# Fitting a minibinder to the strands and loops of FliL

A binder for this site on the flagellar protein FliL, from Alteriqipengyuania halimionae, has to cover a chemically mixed surface. Nonpolar side chains lie beside acidic ones on a set of strands, bordered by loops and a helix. Burying the nonpolar groups is generally favorable, but the charges and backbone groups among them need new partners when they give up water.

Target sequence: MAAYLMGGDHAGSDTDGEHGDTSGEGTDVALVAVEPLLVNLRTNDGQARFLKLRILLAAESPDDVETIETKLPLIIDRYQPFLRELRPEDLAGSAAVYRLKEELILRAADAVGKGVVADVLIQDLIQQ

Starting minibinder, 63 residues: SSRRIKKEEIMAFLMEQLGASPKYLERVFEKNGIKDELTFEEAKKLLEKFGVSLDDFLRYLRQ

Predicted complex (target, then binder):
Amino acid sequence: MAAYLMGGDHAGSDTDGEHGDTSGEGTDVALVAVEPLLVNLRTNDGQARFLKLRILLAAESPDDVETIETKLPLIIDRYQPFLRELRPEDLAGSAAVYRLKEELILRAADAVGKGVVADVLIQDLIQQ
Amino acid sequence: SSRRIKKEEIMAFLMEQLGASPKYLERVFEKNGIKDELTFEEAKKLLEKFGVSLDDFLRYLRQ
């Protein structure tokens, strides 16, 4: 469907401005995948409970991806003291994701500086 | 058939599916030139960058 050339050929782009189809170039959404984190939850009843946490780290810009990837072990190390204290009730309710994300964002910033990780996206948050 | 997708609809989906923050998503939309609405193609490309499918999004909209 050359006829569909819908993205590139109109909208004030009479010249060969490649900028017209930037969305396909991976320019403005840069995500770093993290290997699944398996966390022993702190319990009061002696029952073993686990959390599987899968996240994506959203970089502020594509330029920040290498910094995040290079320092990923440090970021994960900064997560561990927080993750070790999580209890099942900390994961209950609709606000739990928000509270978890805020803490993970702060700890990433502690590891790599402000303005590098823009957000933490939760792919899986599964209690087992 | 030529339905445009509202920015808010994708935003709500990504917030629910991935916990994405509204502030972050607004910046993504700005950087991608998205003000109010998207075509299906634009939505598909954006959702693919987040690793989620257009079909899942359309299913989300039907409820």

All structures here come from computer models, and every effect on binding is a prediction drawn from those models, with nothing measured. Each design is made from, and compared with, the best one so far, called the template.

## The strand face and its surroundings

What happens when the binder takes L18F in helix 1 and V28N in helix 2?

The pair is predicted to destabilize the complex greatly. In the template, binder Leu18 rests against target Leu121 and Gln123 and forms a backbone hydrogen bond with Ile122, while binder Val28 meets target Val29. The mutant has no reliable placement. Added bulk at 18 or polarity at 28 could be responsible.

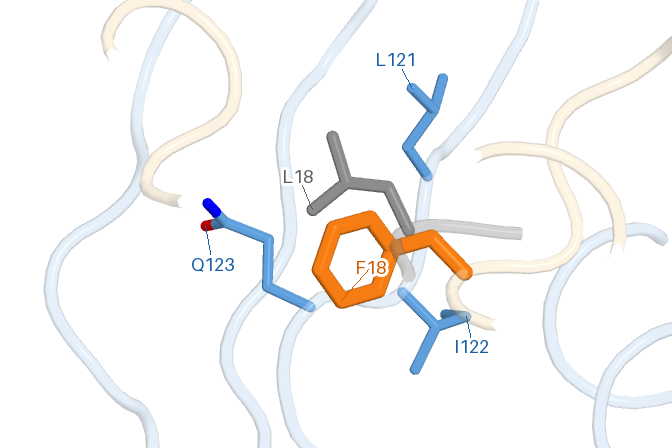
L18F near target Leu121, Ile122 and Gln123, with the old side chain gray, the new one orange and target residues blue. Here and below, any dashes link polar atoms that lie close in one sampled model; a bond that most other predictions lack is treated as absent in the text.

How does the binder fare with A20N, in the loop after helix 1, and L46I, in helix 3?

These mutations are expected to hurt badly. Binder Ala20 only grazes target Asp119 and Leu121, as binder Leu46 does Val29, yet replacing both leaves the docking uncertain. Such light contacts do little to explain the loss.

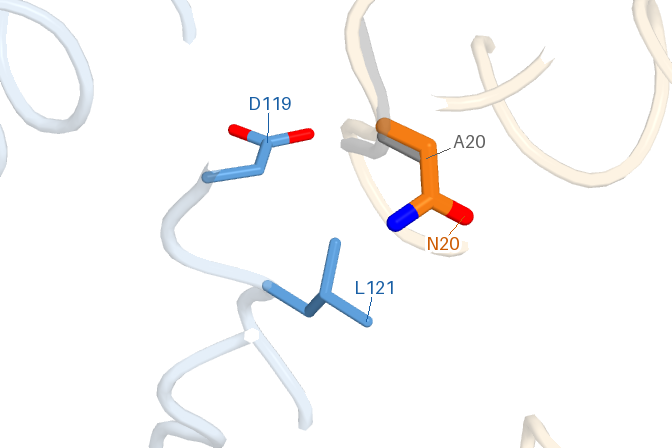
A20N overlaid on the template's pose, beside target Asp119 and Leu121.

What does Y24N, in binder helix 2, do?

It is predicted to destabilize the complex severely. Tyr24 lies across target Ala58, Ala118 and Asp119, and with asparagine no dependable arrangement emerges. The small alanines probably leave room for a broad ring, a space that a short amide cannot fill.

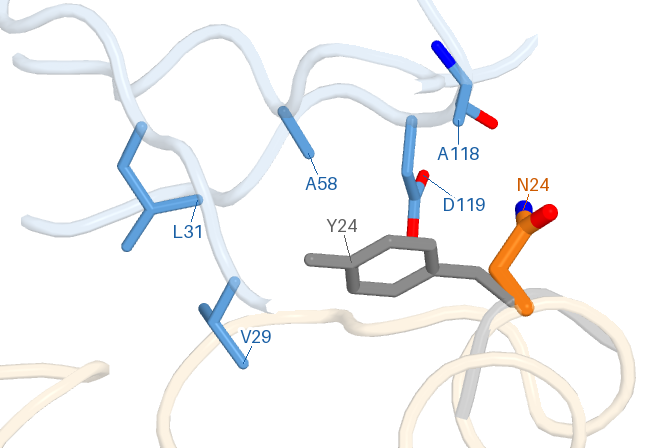
Y24N superimposed on the template's pose, near target Ala58, Ala118 and Asp119.

What about Y24H together with N32Y, also in helix 2?

This design is expected to hurt a great deal. The template has Tyr24 on the strands and Asn32 brushing target Asp28, whereas the mutant cannot be placed with confidence. Histidine is aromatic but may be too small and polar here, although N32Y could share the blame.

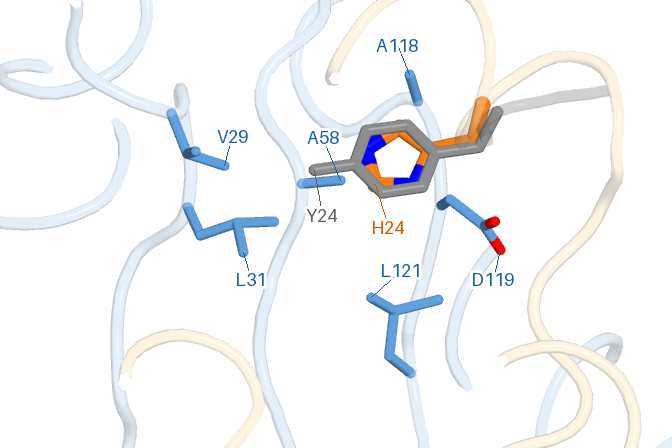
Y24H with target Ala58, Ala118, Asp119 and Leu121.

How do the helix 2 charge changes Y24K and K31E play out?

Strong destabilization is predicted. Besides removing the ring, they replace binder Lys31, which hydrogen-bonds to the backbone of target Glu60. No clear binding mode remains. Glutamate could be repelled by Glu60, but this pairing cannot establish that.

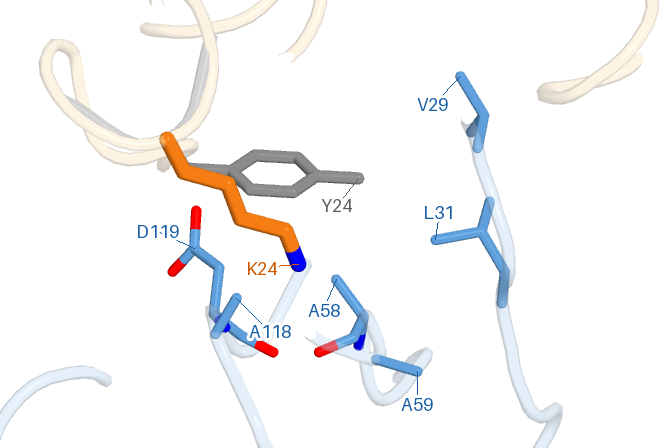
Y24K set onto the template's pose, near target Ala58, Ala59, Ala118 and Asp119.

And if Y24K is paired with N32R?

The combination is expected to hurt severely. Arginine might in principle turn binder Asn32's faint contact with target Asp28 into a salt bridge, but the model gives no trustworthy geometry for one, or for anything replacing the Tyr24 packing.

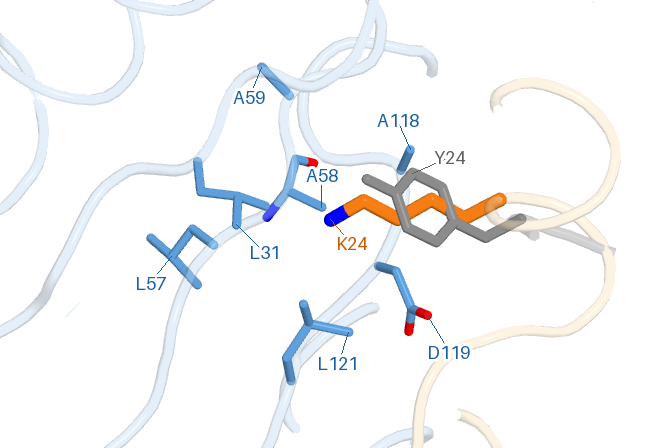
Y24K in the template's pose, among target Leu57, Ala58, Ala118 and Asp119.

What follows from A20I alone in the binder's loop?

A large destabilization of the complex is predicted. Alanine sits just within reach of target Asp119 and Leu121, and isoleucine leaves the binder without a settled position. As the design carrying asparagine here also fares poorly, the loop may have room only for a small residue.

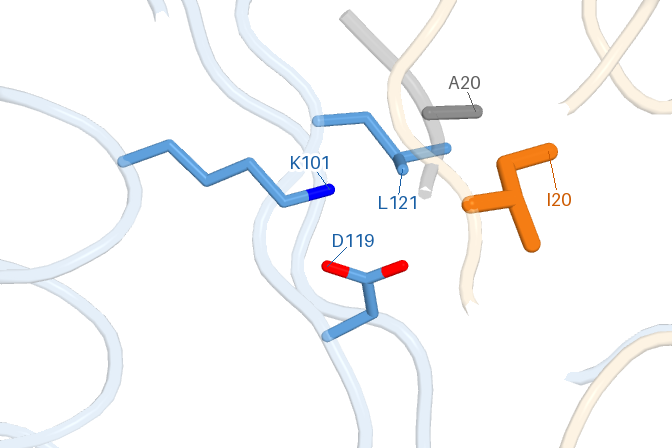
A20I beside target Lys101, Asp119 and Leu121.

What is the effect of K45M with L46Q in helix 3?

Together they are expected to hurt greatly. Binder Lys45 has no lasting target contact and Leu46 only skims target Val29, but the mutant's placement becomes unreliable. The contacts offer no clear cause, though glutamine might disturb the binder's own nonpolar packing.

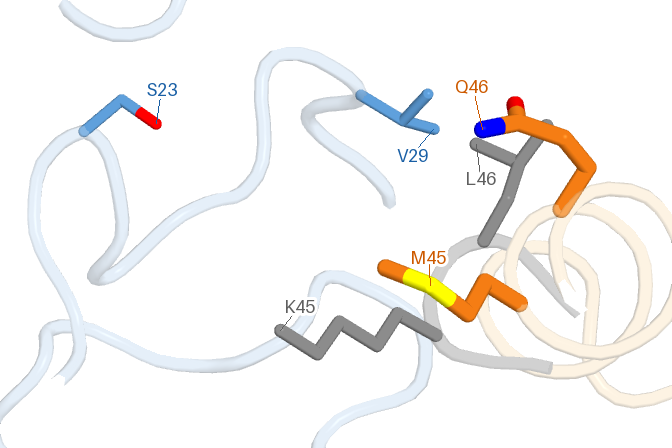
K45M and L46Q with target Ser23 and Val29.

What does Y24K do by itself?

It is predicted to destabilize the complex sharply. The ring's packing against target Ala58, Ala118 and Asp119 gives way to an undefined interface, so this mutation needs no companion to do damage. Even with Asp119 nearby, a flexible positive side chain seems a poor substitute for a flat aromatic surface.

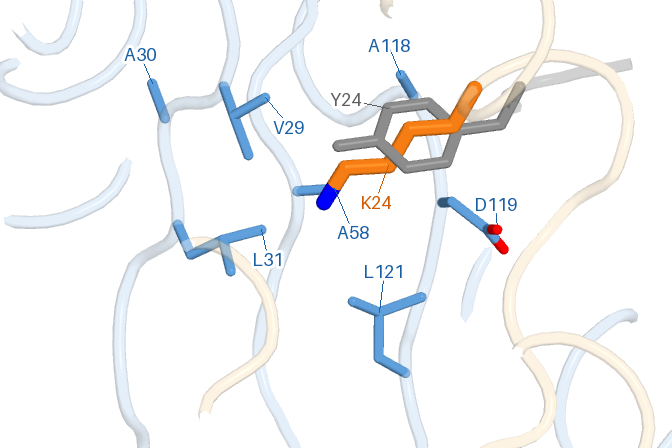
Y24K mapped onto the template's pose, near target Leu31, Ala58, Ala118 and Asp119.

How does helix 1 respond to L18Y?

This mutation is expected to hurt considerably. Binder Leu18 combines packing on target Leu121 and Gln123 with a backbone bond to Ile122, and none of this can be assigned confidently with tyrosine. An aromatic ring may keep the backbones apart, which would also fit the phenylalanine design.

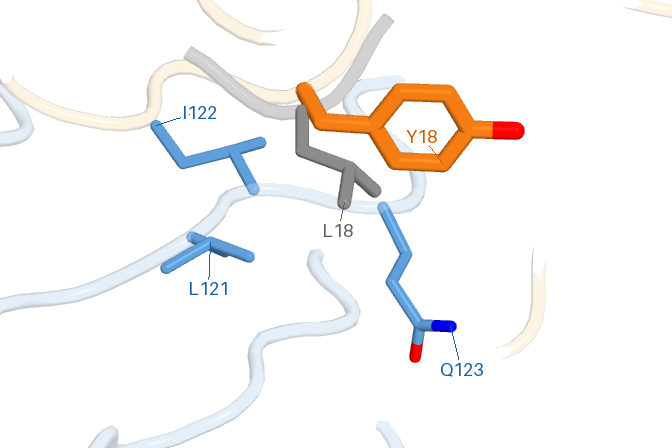
L18Y next to target Leu121, Ile122 and Gln123.

What comes of Q17W in helix 1 combined with L46F in helix 3?

The complex is predicted to be much destabilized. Tryptophan, like the glutamine before it, scarcely reaches target Ile122, while phenylalanine loses leucine's slight touch on target Val29. The binder also shifts. Both rings apparently add bulk without useful packing, and their effects cannot be separated.

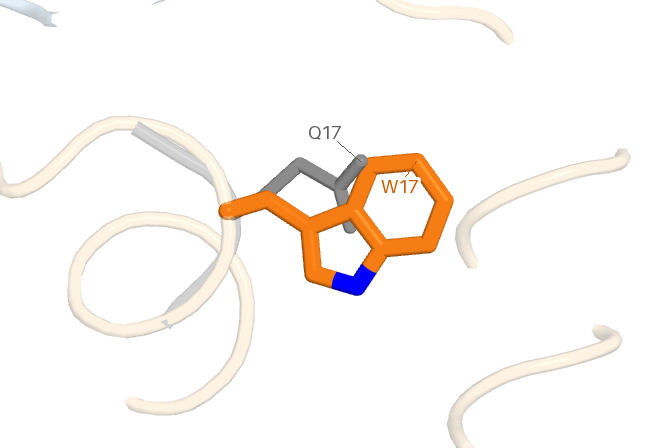
Q17W, with no target residue close enough to be drawn.

What happens with S21P, in the loop before helix 2?

Proline is expected to hurt badly. Binder Ser21 hydrogen-bonds to target Asp119 through both backbone and side chain, and the mutant finds no convincing fit. Proline has neither a backbone NH nor a hydroxyl, and it restricts the loop's shape; any of these could matter.

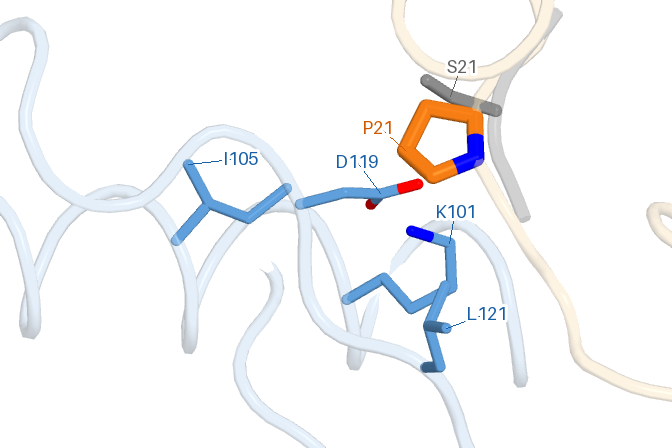
S21P laid over the template's pose, near target Lys101, Asp119 and Leu121.

## Helix 3 and the target loop around Val29

What does K49Y do in binder helix 3?

It is predicted to destabilize the complex heavily. Lys49 leans against target Val29, presumably through the hydrocarbon part of its side chain. With tyrosine the docking is unresolved, perhaps because a rigid ring fits poorly against this loop.

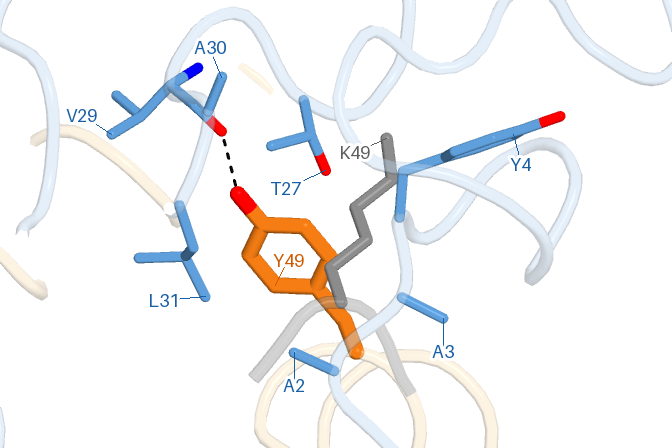
K49Y with target Tyr4, Thr27, Val29 and Leu31.

How does K49F compare with the template?

This too is expected to hurt greatly. The lysine's contact with target Val29 again gives way to an uncertain placement. Since phenylalanine lacks tyrosine's hydroxyl, the bulky ring they share is the likelier problem.

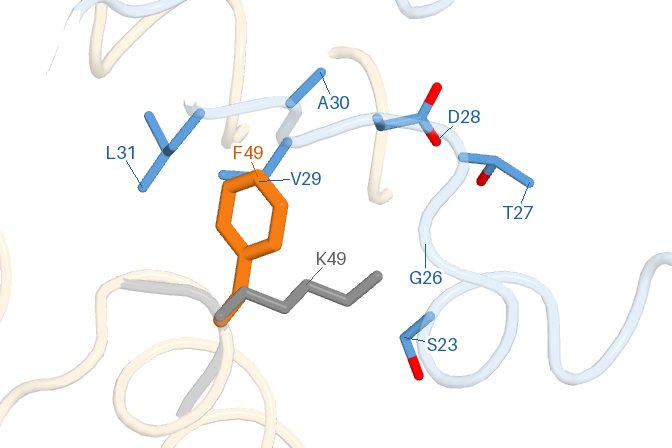
K49F overlaid on the template's pose, beside target Thr27, Asp28 and Val29.

What does L46Y do in the same helix?

It is predicted to stabilize the complex, and this design becomes the template. Where Leu46 hardly reaches target Val29, Tyr46 packs against both Thr27 and Val29. The binder shifts, and its Asn32 also meets Thr27. A long ring with a polar tip may suit this partly polar loop. Isoleucine, glutamine and phenylalanine each come with a second mutation, so their results do not prove that the hydroxyl is decisive.

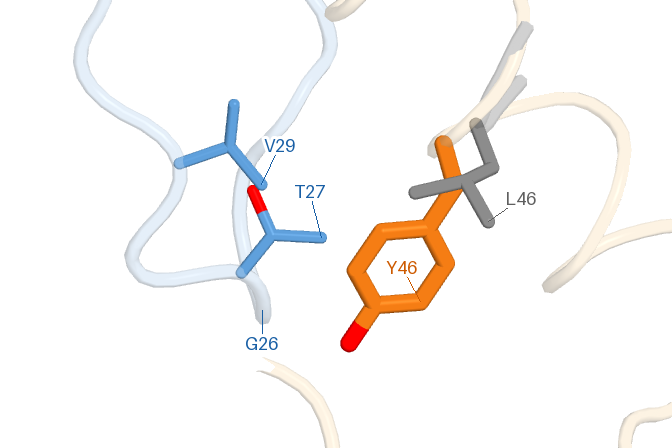
L46Y near target Gly26, Thr27 and Val29.

## The strand edge and the borders of the site

What happens when the Tyr46 template takes L18M in helix 1 and K45G in helix 3?

The pair is expected to hurt substantially. Met18 keeps leucine's contacts and adds packing on target Ile122, while position 45 has no steady partner before or after. As the binder moves, its Met15 gains a backbone hydrogen bond to target Tyr98, but Tyr24 loses target Ala118 and Tyr46 loses target Val29. Those losses may outweigh the gains, or glycine may weaken the helix.

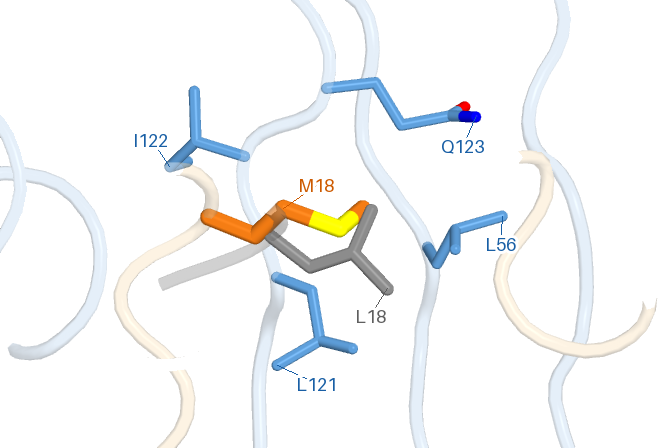
L18M among target Leu56, Leu121, Ile122 and Gln123.

What is the effect of G51Q, in the loop after helix 3?

The mutation is expected to help, and it joins Tyr46 in the template. Gly51 makes no persistent contact, whereas glutamine lies against target Leu56 and hydrogen-bonds to Gln123. Reaching further across the strands seems to offset the loss of binder Ser21's side-chain bond to target Asp119.

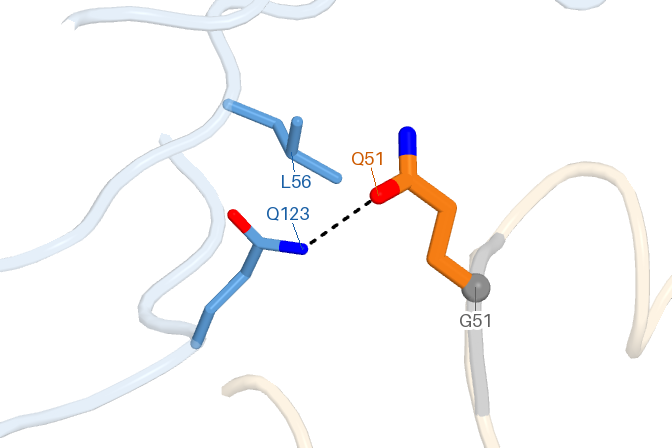
G51Q beside target Leu56 and Gln123, with the old binder laid onto the new pose.

How do G19F, in the loop after helix 1, and K49S, in helix 3, fare together?

They are predicted to stabilize the complex, and both are carried forward. Phe19 keeps glycine's backbone bond to target Lys101 and adds packing against Val97, Tyr98, Lys101 and Ile122. Ser49 retains the contact with target Val29 and hydrogen-bonds to Thr27. In the shifted complex, binder Val28 picks up packing on Val29 while Tyr46 loses it, and Gln51 gives up its bond to target Gln123. Burial of the new ring and the serine's polar contact are both plausible causes, but neither mutation is tested alone.

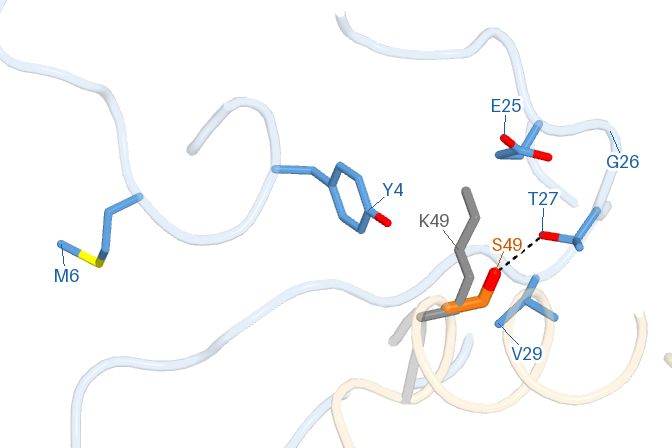
K49S with target Glu25, Gly26, Thr27 and Val29.

What does E48D do in helix 3?

It is predicted to leave stability about the same, so the template keeps Glu48. The glutamate has no regular target partner, and aspartate only brushes target Tyr4. Keeping the same charge at a peripheral position probably changes little.

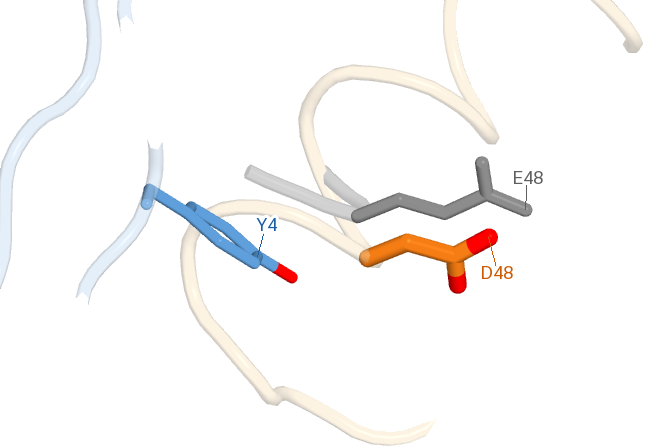
E48D near target Tyr4.

## What FliL wants from a binder

The best design carries G19F, L46Y, K49S and G51Q. Its interface is modelled with confidence, and it is predicted to form a far more stable complex than the starting binder.

Final sequence: SSRRIKKEEIMAFLMEQLFASPKYLERVFEKNGIKDELTFEEAKKYLESFQVSLDDFLRYLRQ

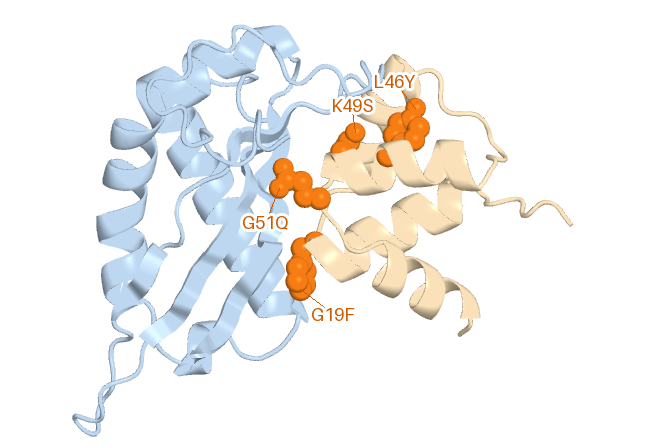
The whole final complex, with the target pale blue, the binder pale orange and side chains that differ from the start as orange spheres.

On the strands, the predictions favor leucine at binder position 18, with its backbone paired to target Ile122, and tyrosine at 24 over target Ala58 and Ala118. Between them, they favor a small Ala20 and a Ser21 whose backbone can bond to target Asp119. Binder Arg27 and Lys31 form salt bridges with target Glu60, and binder Val28 and Phe50 cover target Val29, although none of these is tested alone.

Around that center, the predictions favor tyrosine at 46 against target Thr27 and glutamine at 51 reaching target Leu56. They also favor, as a pair, phenylalanine at 19 against the target's helix and a small, hydrogen-bonding serine at 49.

They argue against aromatic rings at 18 or 49, a larger side chain at 20, proline at 21, and trading the ring at 24 for a short polar or positively charged side chain.